Designing a nanobody against a bacterial PEGA domain protein

The target is a bacterial PEGA domain-containing protein, of which this sequence may represent one domain: MHHLHRFIFFSVAMVLAATSCSHVTFAPKSRQGLMLLAIPPSAQVYVDHRYWGTGIELERIPRLLPIGRHELLIVTPDHYPYYSTFTLKAHELLRRRPGLVRISEK

The binder is a 118-residue nanobody, numbered sequentially along its chain, and it starts as: QVKLEESGGGLVQAGGSLRLSCAASGRTSGIKFVGWFRQTPGKERELVAAINFQWGTIHYADSVKGRFTISRDNAKSTVYLQMNSLKPEDTAVYYCAAIDSSSGRLYWGPGTQVTVSS

Folding the sequences together gives this model.
Amino acid sequence: MHHLHRFIFFSVAMVLAATSCSHVTFAPKSRQGLMLLAIPPSAQVYVDHRYWGTGIELERIPRLLPIGRHELLIVTPDHYPYYSTFTLKAHELLRRRPGLVRISEK
Amino acid sequence: QVKLEESGGGLVQAGGSLRLSCAASGRTSGIKFVGWFRQTPGKERELVAAINFQWGTIHYADSVKGRFTISRDNAKSTVYLQMNSLKPEDTAVYYCAAIDSSSGRLYWGPGTQVTVSS
Repeated sequence: MHHLHRFIFFSVAMVLAATSCSHVTFAPKSRQGLMLLAIPPSAQVYVDHRYWGTGIELERIPRLLPIGRHELLIVTPDHYPYYSTFTLKAHELLRRRPGLVRISEK
Repeated sequence: QVKLEESGGGLVQAGGSLRLSCAASGRTSGIKFVGWFRQTPGKERELVAAINFQWGTIHYADSVKGRFTISRDNAKSTVYLQMNSLKPEDTAVYYCAAIDSSSGRLYWGPGTQVTVSS
């Protein structure tokens, strides 16, 4: 009952949002994104020059981005810095395993 | 809030040396990482050398180990890349990039051309 009530309420809210926001141009523009996989928990992640968070915060969590070219920089205490670019197509969820290389102390 | 300017690029014969400078201005006290990257036409930027002040680490790409040295002059807010035994393959536009912990942002310089003639 409570779960069904929330579902019905949610559906009505979605319909009202669509009707009341006939100029809602923000809905489909950012339906593509990046999901990072197998990144170290201590990683610090930068996308398009902005800090996104740590590996713990970002692992397996999709984040939306505009269509087009983006930059990824990952720095960690015990791996070489990782830098790459990627291009997102409309509605693409890009999954990346950056393959960070551990630092060998000599 | 942070501005980076590279200098020290130019034309040099193979076997020669150049010293690149990355001067940071603005609010620089939060800079925790500086990296040197290079790019040739049609290729992606590649990391050449980096210094991380948060963890006290220095990295070099395999292609430049033993030839290039990254260092810092805190009094001038400047990071250097000493490039020795230069090869034609080192020809590229060299960029510095810096992470500023206070803003949570990555900054890039406009780049400086290095050309190594054979």

The site on the target combines strand residues, including Q44, Y46, R50, Y51, L73, V75 and Y83, with loop residues such as H49, P77, Y80 and P81. All structures and binding outcomes here are predictions, and none comes from a measurement.

In the starting model, the nanobody's CDR3 loop makes backbone hydrogen bonds from G104 to target Y51 and from L106 to target H49, while its I99 rests on target Y46, L73 and V75. F33 in CDR1 and W55 in CDR2 also meet target V75, and framework residues F37, R45 and W108 lie against target Y83. Each variant is made from the best design so far and compared with it. All mutations are in the binder.

S101A, in CDR3, is predicted to be strongly deleterious. The serine has no stable contact with the target, yet with alanine the model cannot place the binder confidently. No lost contact accounts for this, and the starting design is kept.

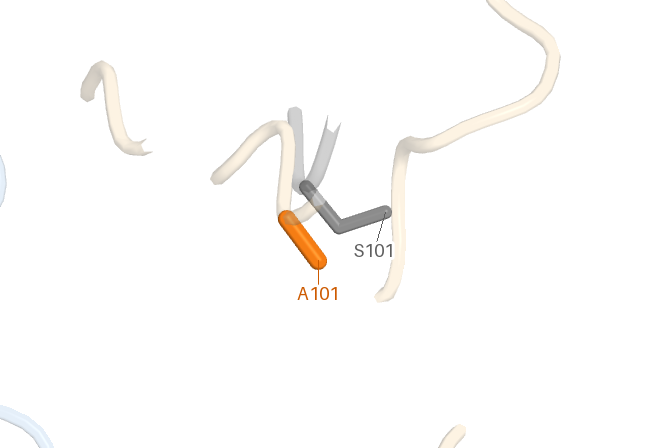
S101A is shown with the old side chain in gray and the new one in orange; target residues, blue in these close-ups, are too distant to appear here. Throughout, dashed lines are the polar contacts of just the one model drawn; only those that persist from model to model count as bonds in the text.

S103L, also in CDR3, is predicted to be beneficial. Neither serine nor leucine makes lasting contact with the target. Elsewhere, binder W108 gains a hydrogen bond to target E71, and binder K32 loses one to target Q44. The benefit may be indirect, perhaps through the way the loop sits. S103L is carried forward.

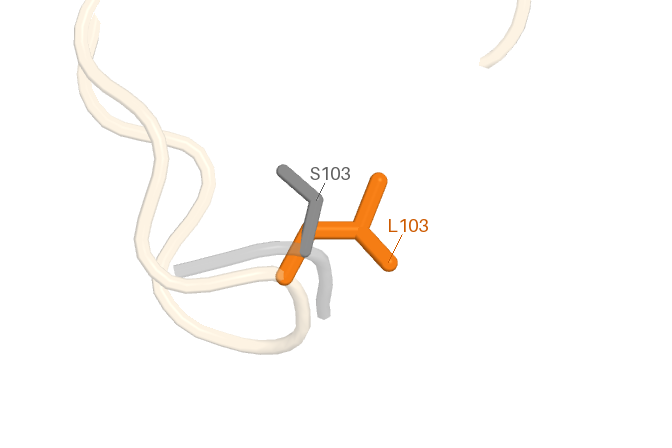
S103L is shown with no target residue near enough to draw.

Together, R105N and L106R in CDR3 are predicted to be strongly deleterious, and they leave no reliable pose. R105 lies near a like charge, target R50, while L106 packs against target H49 and L73. The pair removes one positive charge but puts another in a nonpolar contact. That could be the cost, though the two effects cannot be separated.

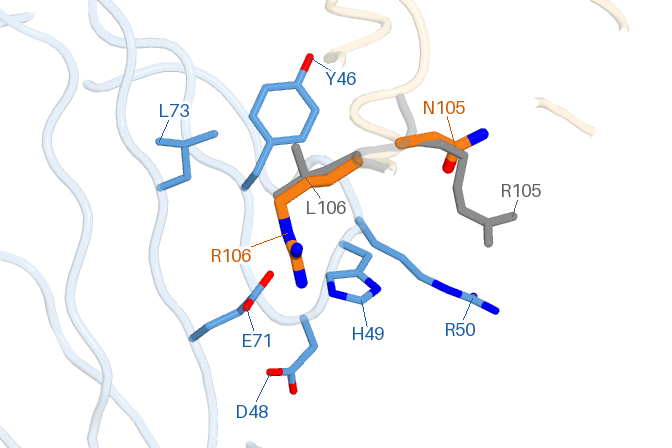
R105N and L106R are overlaid on the earlier pose, near target H49, R50, E71 and L73.

The prediction for F33V in CDR1 with T57V in CDR2 is also strongly deleterious. Binder F33 covers target V75 and P81, whereas T57 only grazes target P77. The variant has no confident placement. A valine probably cannot fill the space of the aromatic ring, but T57V may contribute too.

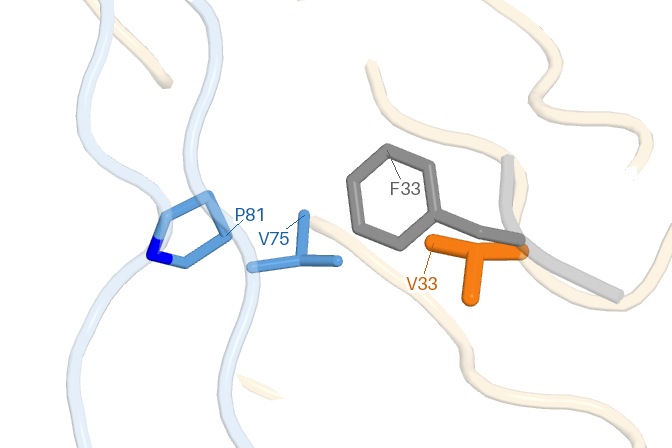
F33V is overlaid on the earlier pose, beside target V75 and P81.

Combining I99F and L106E in CDR3 is predicted to be highly deleterious, with no dependable pose. Both original side chains are aliphatic and both touch target L73. A rigid ring at 99 may crowd this patch, and a carboxylate at 106 would be costly to bury against it. Either could be responsible.

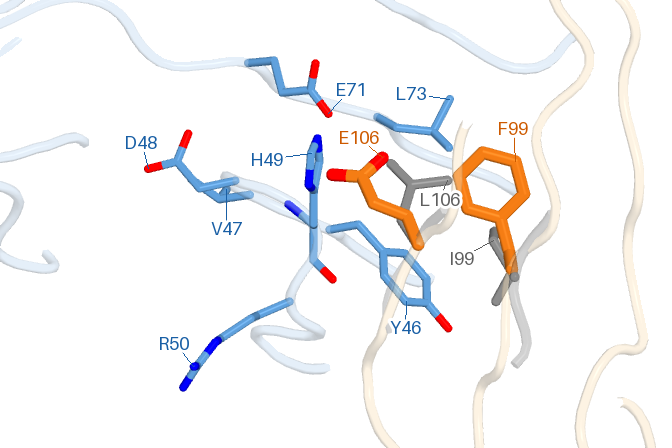
I99F and L106E are overlaid on the earlier pose, with target Y46, H49, E71 and L73.

F33W with S101V is predicted to be strongly deleterious. The pair enlarges the ring that sits on target V75 and P81, and puts a branched side chain where serine just brushes target Y46. The model no longer settles on a binding pose, so there are no new contacts to tell us which change matters.

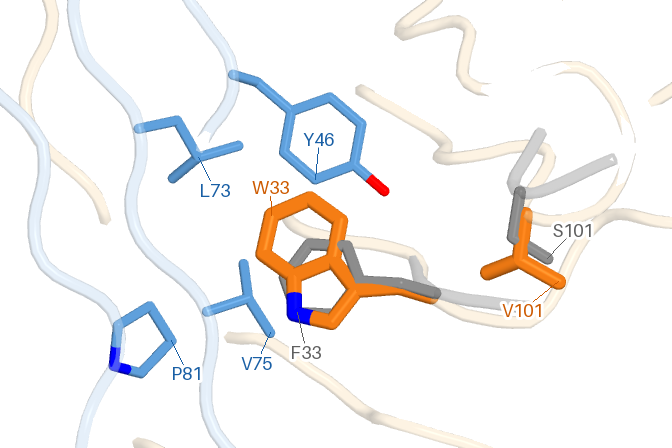
F33W and S101V are shown with target Y46, L73, V75 and P81.

On its own, G104V is predicted to be strongly deleterious, and the binder's position becomes uncertain. The glycine hydrogen-bonds to target Y51, backbone to backbone. Valine branches right next to the main chain and restricts its shape, which may make this pairing hard to form.

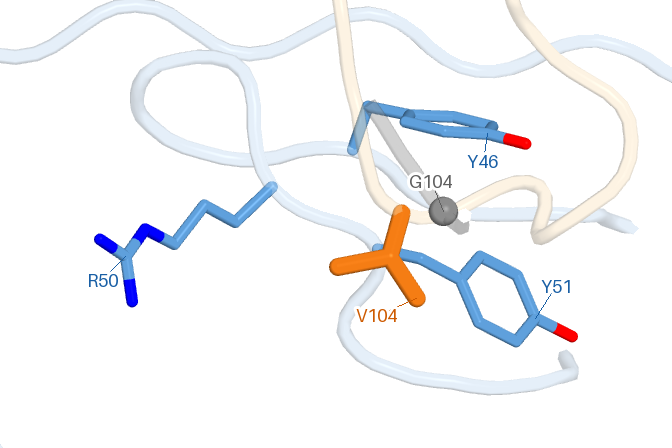
G104V is overlaid on the earlier pose, near target Y46, R50 and Y51.

L106H is predicted to have a large deleterious effect. Histidine keeps the leucine's backbone bond to target H49 and its packing on H49 and L73, while adding hydrogen bonds to H49 and contact with target Y46. However, binder W108 stops packing on target H49, and binder K65 loses a hydrogen bond to target Y80. A polar ring may suit this spot less well than leucine. Notice that added contacts need not improve a design.

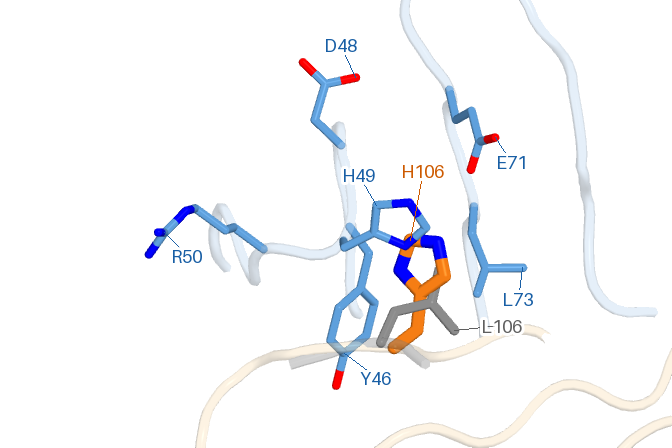
L106H is shown among target Y46, H49, R50, E71 and L73.

For T57I with I99Y, the prediction is strongly deleterious, without a trustworthy pose. Binder T57 is marginal to the interface at target P77, but I99 is nested among target Y46, L73 and V75. As with phenylalanine, an aromatic ring may fit poorly there, although neither ring is tested alone.

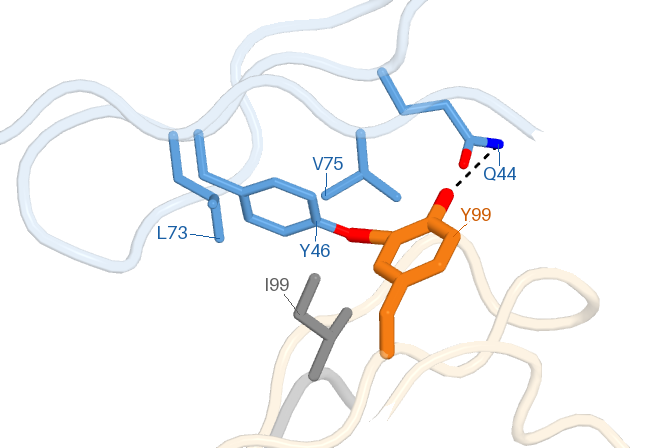
I99Y is shown with target Q44, Y46, L73 and V75.

F33W paired with W55F is predicted to be severely deleterious, and the complex cannot be modelled with confidence. Binder W55 spreads across target Q44, V75, T76 and P77, and binder F33 shares V75 with it. Enlarging one ring while shrinking the other keeps both aromatic, but apparently does not preserve their fit.

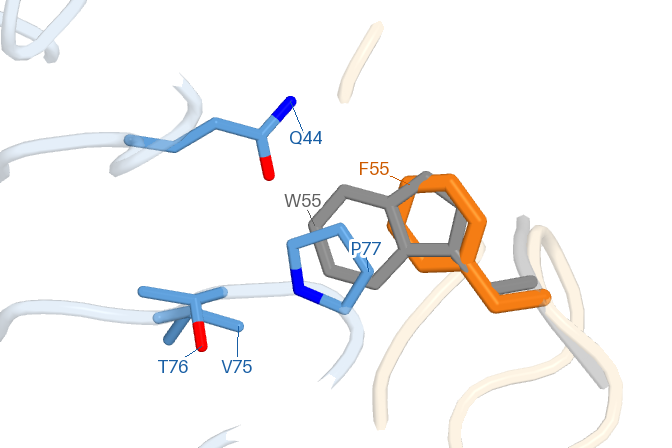
W55F is shown against target Q44, V75, T76 and P77.

R105H is predicted to be deleterious. It removes the positive charge near target R50, and the histidine packs on target H49 and hydrogen-bonds to its backbone. Both changes look favorable, so the contacts do not explain the result. Arginine stays.

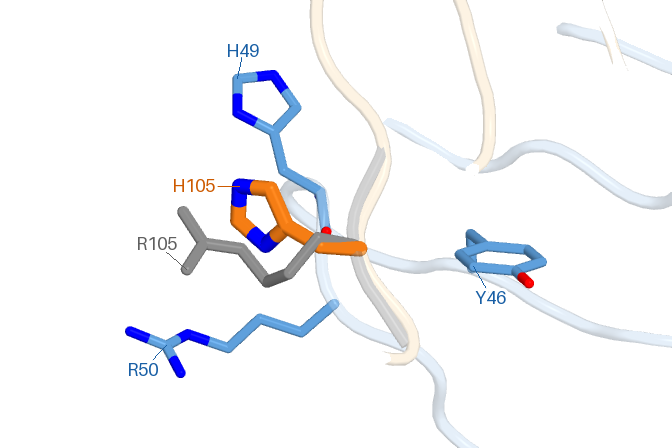
R105H is shown near target Y46, H49 and R50.

A deleterious effect is also predicted for F33W with G104R. Tryptophan retains target V75 and P81 and reaches L73, and arginine keeps the backbone bond to target Y51. Binder T57 takes over from H59 in packing on target I103, while binder E44 loses its packing on target S84 and its bond to the backbone of T85. These distant changes suggest that the binder shifts, possibly to accommodate the larger ring.

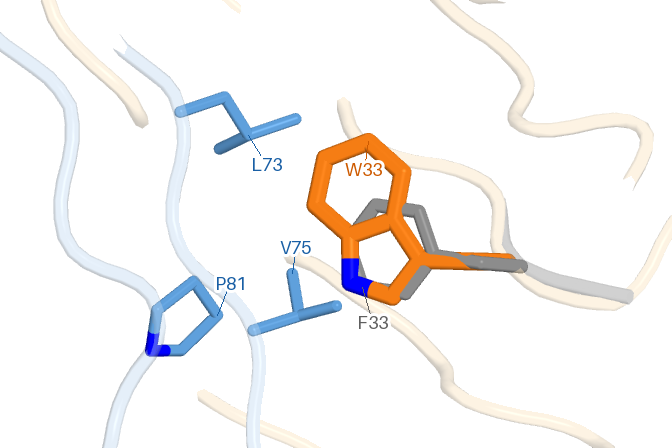
F33W is shown with target L73, V75 and P81.

I99V is predicted to be strongly deleterious. Valine is only one carbon smaller, yet it keeps just target Y46 and lets go of L73 and V75. Binder E44 also loses contacts with target S84 and T85, and binder K65 its bond to target Y80. This single mutation suggests that isoleucine's full reach helps seat the whole nanobody.

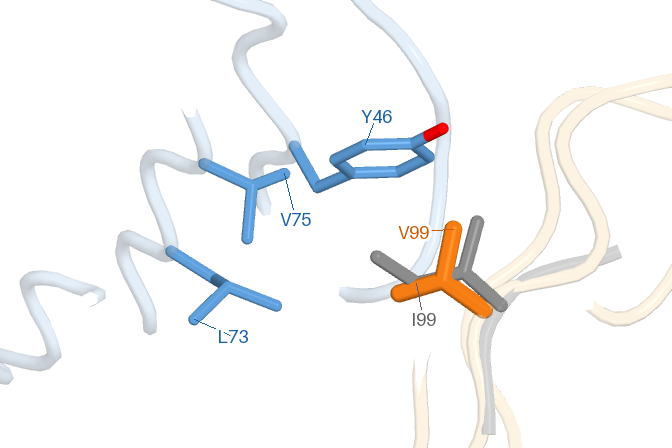
I99V is shown beside target Y46, L73 and V75.

Q54N in CDR2 with G104M is predicted to be highly deleterious. The shorter asparagine gives up glutamine's light contact with target Q44. Methionine keeps the backbone bond to target Y51 and packs on that residue. Binder R105 gains a bond to the backbone of target H49, while binder K65 loses its bond to target Y80. These modest changes do not clearly explain so large a drop.

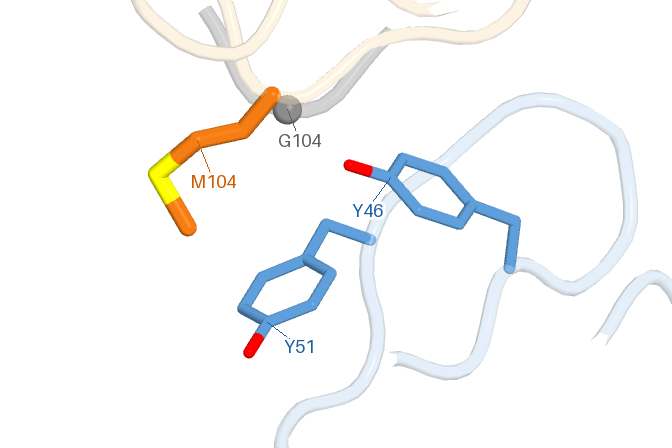
G104M is shown with target Y46 and Y51.

G56K in CDR2 together with S101A is predicted to be beneficial. Position 56 has no steady target contact as glycine or lysine, and alanine at 101 skims target Y46 just as serine does. The contacts give no reason for the gain. S101A fared badly alone in the starting design, so its effect may depend on G56K or S103L, or be outweighed here. Both new mutations join the best design so far.

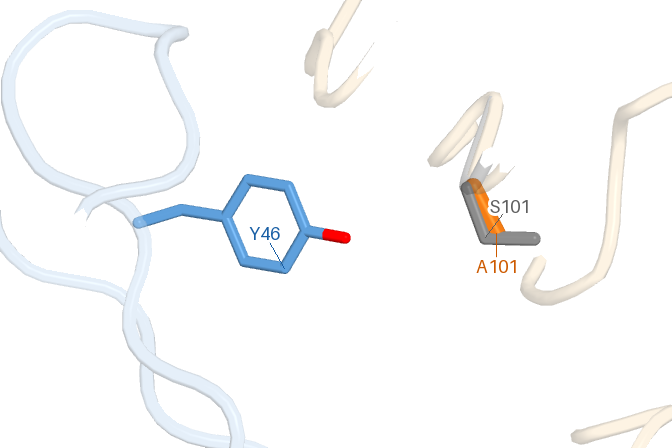
S101A is shown near target Y46.

The pairing of F33W and L106M is predicted to be deleterious. Tryptophan again adds target L73 to V75 and P81, and methionine reproduces leucine's contacts with target H49 and L73. In the framework, though, binder R45 comes off target Y83 and binder L47 off target Y80. A local fit may be coming at the expense of the wider interface.

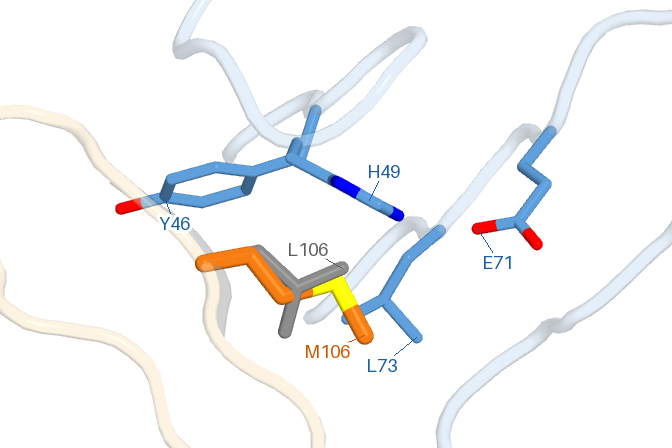
L106M is shown with target Y46, H49, E71 and L73.

K32T in CDR1 with D100N in CDR3 is predicted to be beneficial. Neither position holds a contact with the target before or after, and binder L47 loses its packing on target Y80. Replacing a positive and a negative residue with neutral polar ones might alter the loops' preferred shapes, but the contacts offer no explanation. Both mutations are carried forward.

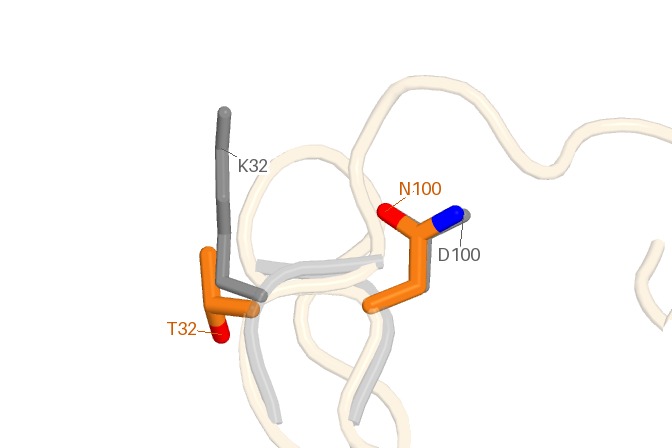
K32T and D100N are shown with no target residue close enough to draw.

A101Q with G104R is predicted to be neutral. Glutamine turns a faint touch on target Y46 into a hydrogen bond, and arginine packs on target Y51 while keeping the backbone bond. Position 104 can evidently hold a long side chain in this setting, but the added contacts bring no net gain, and the pair is not kept.

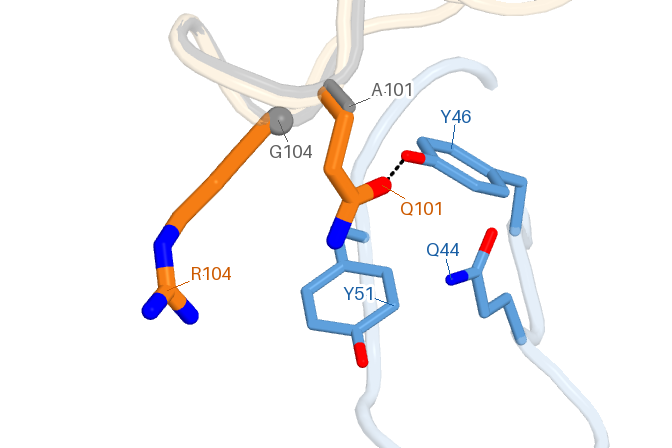
A101Q and G104R are shown with target Q44, Y46 and Y51.

For G104K with L106I, the prediction is neutral too. Both backbone bonds survive, lysine packs on target Y51, and isoleucine adds target Y46 to H49 and L73. Against this, binder E44 loses packing on target T85, and hydrogen bonds disappear from binder Q54 to target Q44 and from binder W108 to target E71. Gains and losses may cancel, and the best design so far is unchanged.

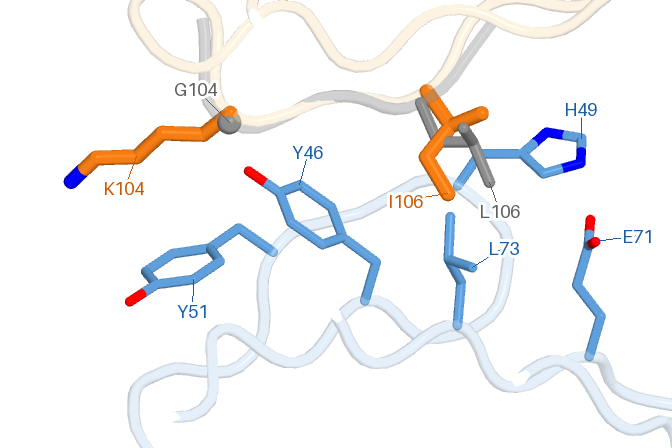
G104K and L106I are shown with target Y46, H49, Y51, E71 and L73.

The best design overall carries K32T, G56K, D100N, S101A and S103L: QVKLEESGGGLVQAGGSLRLSCAASGRTSGITFVGWFRQTPGKERELVAAINFQWKTIHYADSVKGRFTISRDNAKSTVYLQMNSLKPEDTAVYYCAAINASLGRLYWGPGTQVTVSS

It has a confidently modelled interface and is predicted to bind much better than the start. None of its mutated residues makes a firm contact with the target, so the improvement is probably indirect.

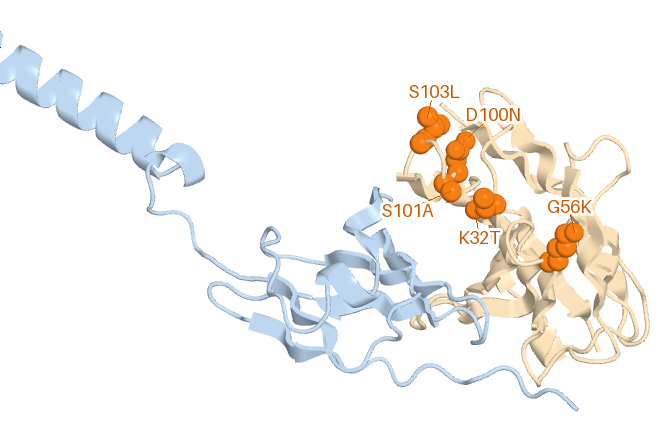
The final complex is shown with the target in pale blue, the binder in pale orange and the side chains that differ from the start as orange spheres.

For this target, the predictions favor a closely fitted nonpolar center over target Y46, L73, V75 and P81. Binder position 99 does best with isoleucine, since valine falls short and the variants with aromatic rings lose their pose. Position 33 favors phenylalanine and position 55 tryptophan, with the caution that both are only changed in pairs. Every variant containing F33W is predicted to be deleterious.

The predictions also favor keeping the CDR3 backbone paired with target Y51 and H49. Binder position 104 suits glycine and tolerates arginine or lysine in some combinations, but valine is best avoided. Position 106 suits leucine, or possibly isoleucine, while variants with histidine or a charge there fare badly. Arginine at 105 is preferred to histidine despite the nearby target R50.

Around this center, the favored design keeps binder F37, R45 and W108 on target Y83, binder E44 bonded to target T85, and binder H59 and K65 at target Y80. The predicted gains come from loop positions outside these contacts, with the residues that carry the interface left as they are.